Reading a helical binder against a DUF2384 domain, one mutation at a time

An exposed leucine in a loop is the landmark of this site: a greasy side chain with charged neighbours on either side. It belongs to a DUF2384 domain-containing protein from Alphaproteobacteria, the target here. The binder is a minibinder of 64 residues that lays two helices across the site. All structures and binding outcomes below are computed predictions, and none has been measured in the laboratory.

Target sequence: MTETGLMVAEYALPEDDMVARAAALLGGPDVLDRDVRTRLGAHELLRAGLPVAALERVLSLTARDGPARLDEDEVLTRALGLSRRTYQRWKLRDGPVSADAGNRIWMLASLIAQAEDALGSRAAALEWFARPALALDGRTPLSLLETPAGQELVRQALIRIDQGVYT
Starting design: SKEEKLARNDRNEEDYRARRRFLKGALKAASGPEDAEERERIRRELRQATLDFLDKNEAILAAP

The landmark is the target's Leu134. In the starting model, the binder's Lys5, Leu6 and Asn9 on the first helix and Ile60 and Leu61 on the second all rest against it. Around it, the target offers charge: Glu127 on a helix, Arg131 and Asp137 in loops, and Asp162 on another helix. Ala118, Leu119 and Ile161 form a second, mostly nonpolar patch, met by the binder's Tyr16 and Phe53. Each round below makes one mutation in the working design, and the mutation is kept only if the prediction improves.

1. Round 1 makes L54I. Leu54 sits on the binder's second helix, where it touches the target's Ala124. The mutation is predicted to be harmful, and the working design keeps Leu54. With Ile54, the model finds no reliable placement for the binder, so there are no new contacts to read. Isoleucine is as greasy as leucine and the same size, differing only in where it branches, so the contacts leave this result unexplained.

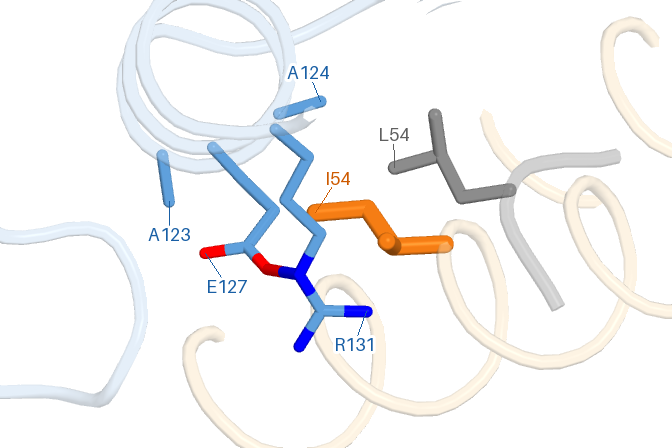
L54I, with the old side chain in gray, the new one in orange and the target's Ala124 and Glu127 among the residues in blue. The close-ups each come from a single predicted structure, whose polar contacts are dashed; the text counts only contacts that most of the models share.

2. Round 2 makes F53Y. Phe53, also on the second helix, lies against the target's Leu119 and Ile161. Predicted affinity is essentially unchanged, so the mutation counts as harmless and is not carried forward. Tyr53 keeps Ile161 but loses Leu119, while the binder's Arg20 trades its contact with Ala118 for a hydrogen bond to the backbone of Asp162. Tyrosine is still a large aromatic, which probably explains why so little changes.

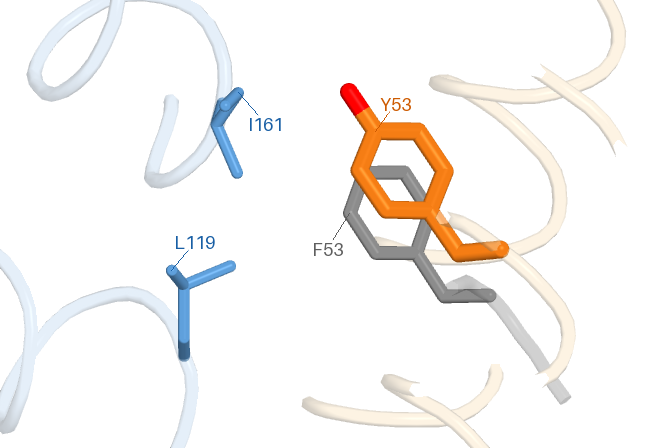
F53Y beside the target's Leu119 and Ile161.

3. Round 3 makes E58R, a reversal of charge near the end of the second helix. Glu58 forms a salt bridge with the target's Arg131. Predicted affinity is much higher with the mutation, and Arg58 enters the working design. The new side chain forms a salt bridge with the target's Glu127 instead. A positive charge plausibly suits that acidic residue, although swapping one salt bridge for another does not by itself account for so large a gain.

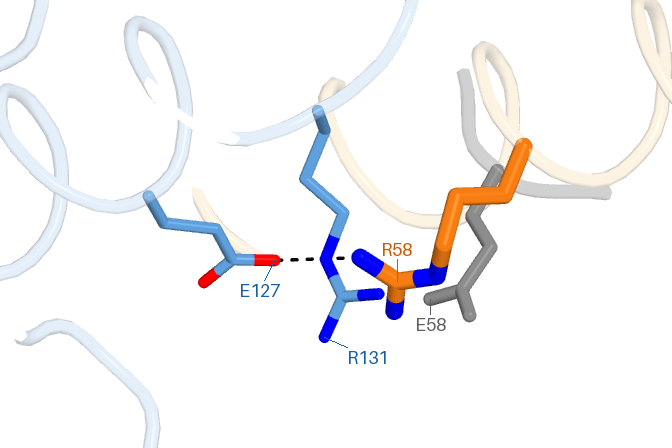
E58R, with the target's Glu127 and Arg131.

4. Round 4 makes N9Y. Asn9 is on the first helix, where it rests against the target's Leu134. The mutation is predicted to be very harmful, and Asn9 stays. The model offers no dependable arrangement of the complex with Tyr9, so its contacts cannot be described. Tyrosine is much bulkier than asparagine, and a likely reading is that this spot has little room for it.

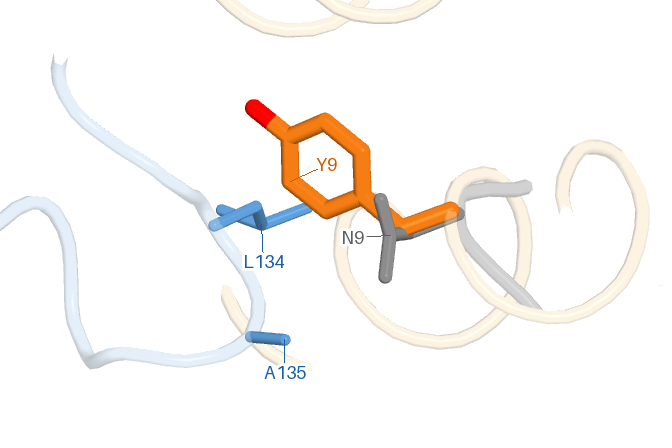
N9Y, with the variant laid onto the earlier design's pose, near the target's Leu134 and Ala135.

5. Round 5 makes N57E. Asn57, on the second helix, has no lasting contact with the target. Even so, predicted affinity falls a long way, and the working design retains Asn57. Once again the binder's placement becomes uncertain. Glutamate adds a negative charge, but since the old residue touches nothing consistently, the contacts do not show why that should matter so much.

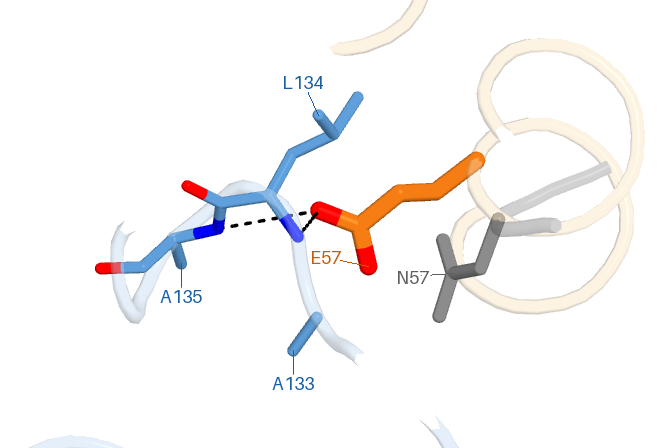
N57E, with the target's Ala133, Leu134 and Ala135.

6. Round 6 makes L51R. Leu51 is on the second helix, two turns before Arg58, and makes no consistent contact with the target. The mutation is predicted to be helpful, a clear gain though not as large as that of E58R, and Arg51 joins Arg58 in the working design. It forms a salt bridge with the target's Glu127. Here a side chain that was idle at the interface gains an opposite charge to pair with, which probably explains the improvement.

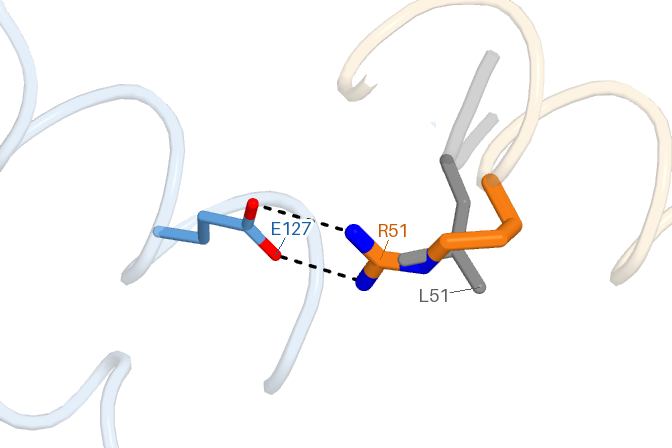
L51R, with the target's Glu127.

7. Round 7 returns to N9Y, now in a design that carries both Arg51 and Arg58. Asn9 still rests against the target's Leu134. The mutation is again predicted to be very harmful, and Asn9 remains. This time the model does place the binder, but in a shifted pose: Tyr9 reaches Leu134, while the binder's Ile60 loses its hold on that same leucine. The size of tyrosine is again the likely cause, since one contact seems to be kept at the expense of another.

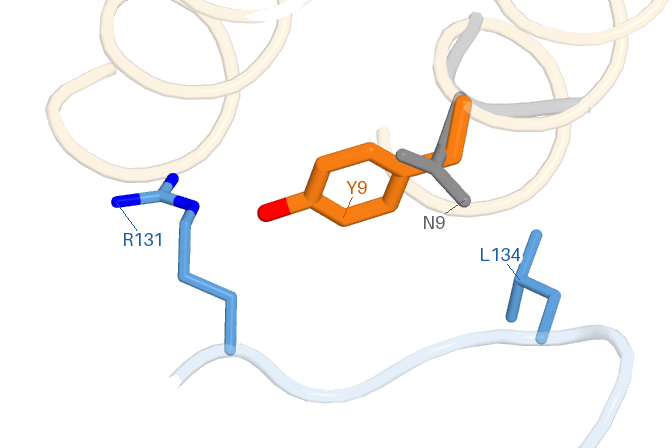
N9Y, with the old binder laid onto the new pose, near the target's Arg131 and Leu134.

8. Round 8 makes L61Y. Leu61, near the end of the second helix, touches the target's Pro132 and Leu134. Predicted affinity barely moves; the mutation is harmless, and Leu61 is kept. Tyr61 meets the same two residues. Both side chains are large and mainly nonpolar, so either one can plausibly cover this part of the loop.

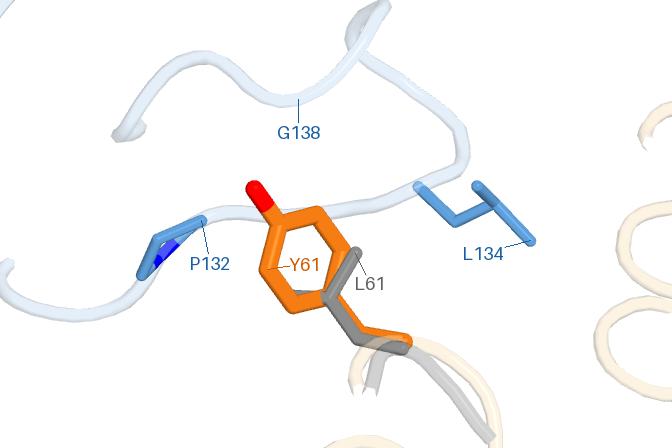
L61Y, with the target's Pro132 and Leu134.

9. Round 9 makes R20H. Arg20, on the first helix, hydrogen-bonds to the backbone of the target's Asp117 and Ala118, lies against Ala118 and forms a salt bridge with Asp162. Predicted affinity is lower with histidine, so Arg20 stays. His20 makes only slight contact with Asp117 and Ala118, and the bridge to Asp162 is gone. The binder's Lys24 picks up a salt bridge with Asp117, but apparently not enough to compensate. Histidine is shorter and usually uncharged, which fits the loss.

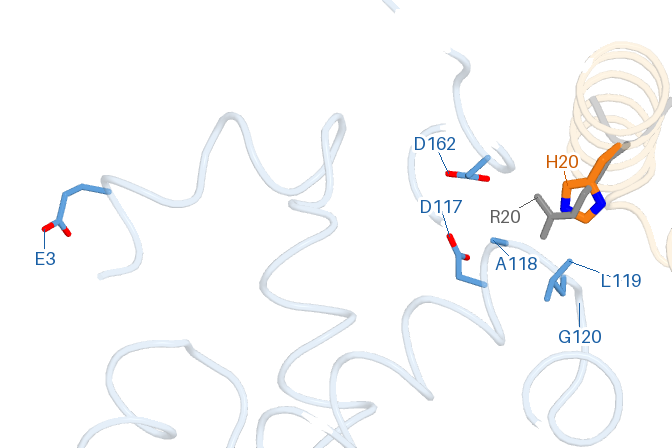
R20H, with the target's Asp117, Ala118 and Asp162 among the residues drawn.

10. Round 10 makes R17E. Arg17, on the first helix, hydrogen-bonds to the backbone of the target's Arg160 and lies along Ile161, Asp162, Gln163 and Gly164. The mutation is predicted to be very harmful and is dropped. No trustworthy pose emerges with Glu17. One plausible cause is repulsion, because the mutation sets a negative charge where the old side chain lay beside the acidic Asp162.

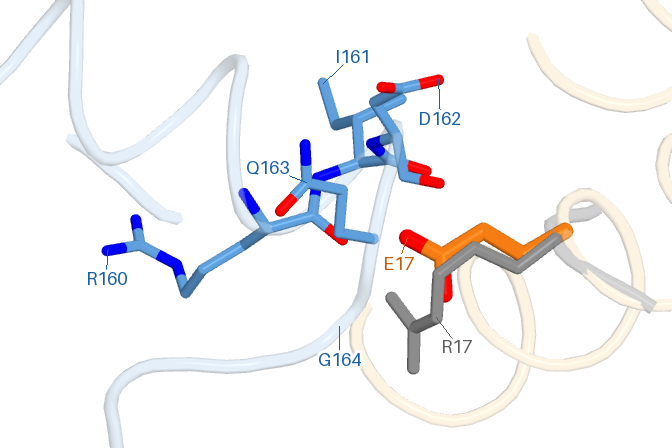
R17E, with the variant laid onto the earlier design's pose, near the target's Arg160, Ile161, Asp162, Gln163 and Gly164.

11. Round 11 makes K24L. Lys24, further along the first helix, has no stable contact with the target in the working design. Replacing it is predicted to be harmless, and Lys24 stays. Leu24 finds no stable partner either, and the only recorded change is that the binder's Arg17 no longer touches Ile161. A side chain that does little at the interface can probably be exchanged at little cost.

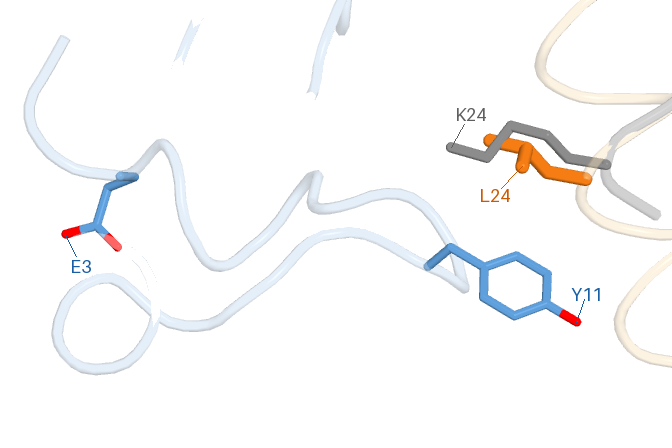
K24L, with the target's Glu3 and Tyr11.

12. Round 12 makes Y16N. Tyr16, on the first helix, hydrogen-bonds to the backbone of the target's Ala118 and covers Leu119 and Ile161. Predicted affinity is much lower with asparagine, and Tyr16 is retained. Asn16 keeps only a faint touch on Ile161. The binder's Arg20 also loses its salt bridge with Asp162 and its contact with Ala118, while Lys24 gains a bridge to Asp162. Asparagine is small and polar, a poor substitute for an aromatic ring on a nonpolar patch.

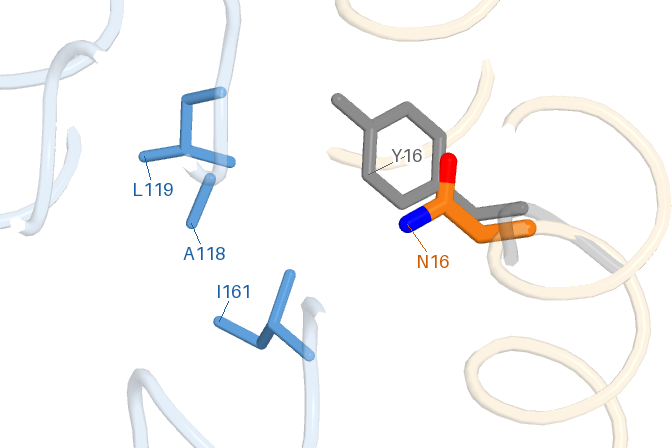
Y16N, with the target's Ala118, Leu119 and Ile161.

13. Round 13 makes K28A. Lys28, near the end of the first helix, forms a salt bridge with the target's Glu10 and lies against it. The prediction hardly changes, making the mutation harmless; Lys28 is kept. Ala28 touches nothing on the target, and the binder's Ile60 loses its contact with Leu134. The bridge to Glu10 therefore seems to contribute little to the predicted affinity.

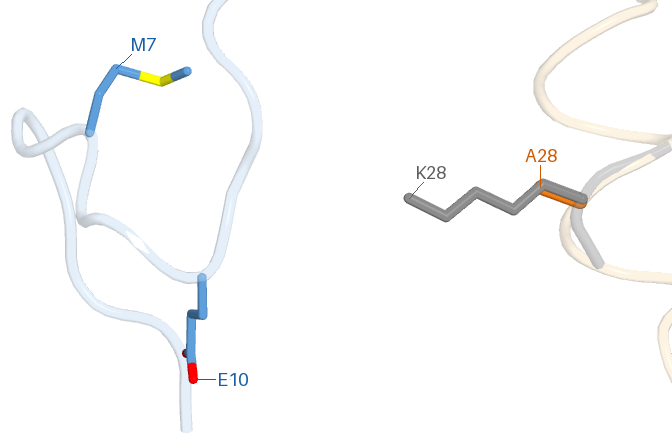
K28A, with the target's Met7 and Glu10.

14. Round 14 makes R17V, a second test of position 17. Arg17 has the contacts described in round 10. This mutation is predicted to be harmless, and the working design still carries Arg17. Val17 stays against the target's Ile161, Gln163 and Gly164, and the binder's Arg21 gains a hydrogen bond to the backbone of Gln163. Valine is nonpolar and uncharged, so it can plausibly sit here without the repulsion suspected for glutamate.

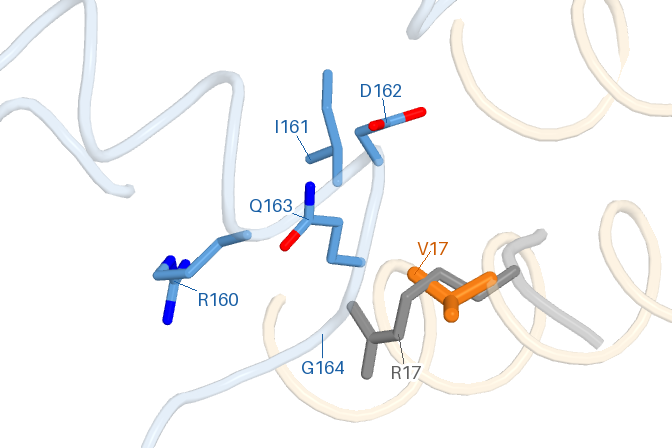
R17V, with the target's Arg160, Ile161, Asp162, Gln163 and Gly164.

15. Round 15 makes L54E. In the working design, Leu54 touches both Ala124 and Glu127 of the target. The mutation is predicted to be very harmful, and Leu54 remains. With Glu54, the model no longer settles on a believable pose. Glutamate gives up a nonpolar contact and places a negative charge near the negative Glu127, a likely source of trouble.

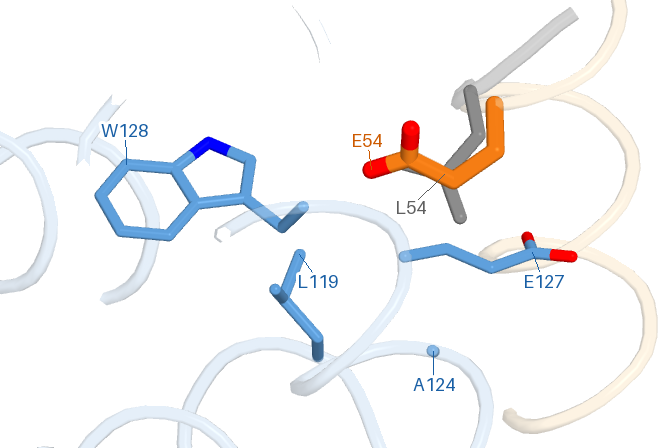
L54E, with the target's Leu119, Ala124, Glu127 and Trp128.

16. Round 16 makes R58D. Arg58 forms a salt bridge with the target's Glu127 and also lies against Arg131, despite their like charges. Predicted affinity is lower with aspartate, so Arg58 is kept. Asp58 bridges to Arg131, as does the binder's Asp55, and the backbone of Leu54 hydrogen-bonds to Arg131. Meanwhile Lys5 and Ile60 lose contact with Leu134. Pairing with Arg131 evidently does not make up for losing the positive charge beside Glu127.

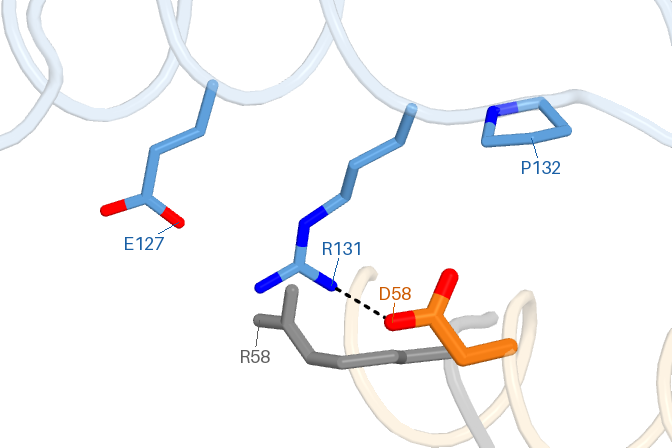
R58D, with the target's Glu127, Arg131 and Pro132.

The best design overall is the starting design with two mutations, E58R and L51R. Its predicted affinity is far higher than that of the start, and its modelled interface is confident.

Final design: SKEEKLARNDRNEEDYRARRRFLKGALKAASGPEDAEERERIRRELRQATRDFLDKNRAILAAP

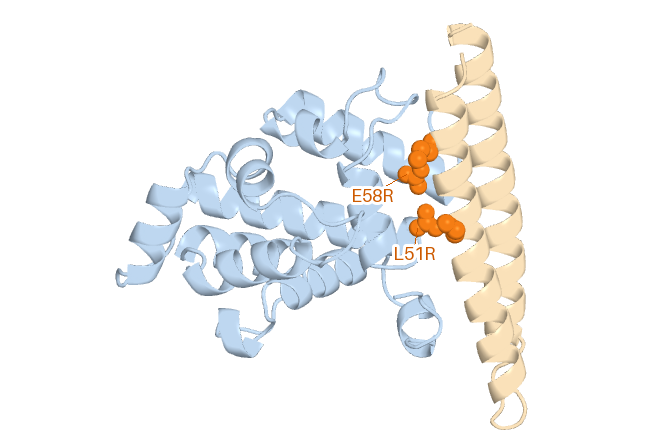
The whole final complex, with the target in pale blue, the binder in pale orange and the side chains changed by L51R and E58R as orange spheres.

What does this target want from a binder? The predictions favor positive charge on the second helix facing the target's Glu127. Arginine at 58 is favored over both glutamate and aspartate, and arginine at 51 helps further, although it was tried only with Arg58 already present. Between the two helices, the predictions favor leucine at 54: glutamate there is very harmful, and even isoleucine is disfavored for reasons the contacts do not reveal.

On the first helix, the predictions favor a large aromatic at 16 to cover Leu119 and Ile161, and arginine at 20 to reach Asp162 and the backbone of Asp117 and Ala118. Position 17 accepts arginine or valine but not glutamate. Near Leu134, position 9 favors the modest size of asparagine over tyrosine, while position 61 takes either leucine or tyrosine. Position 53 likewise accepts either phenylalanine or tyrosine.

Positions 24 and 28 look tolerant, each on the evidence of a single mutation. Position 57 calls for caution, since glutamate is very harmful there without a visible cause. The broader lesson is to match charge to the nearest acidic residue, keep nonpolar patches covered, and avoid adding negative charge or bulk where the binder already fits closely. Lys2, Lys5, Leu6, Thr50 and Ile60 also touch the target, but none was mutated, so their importance remains open.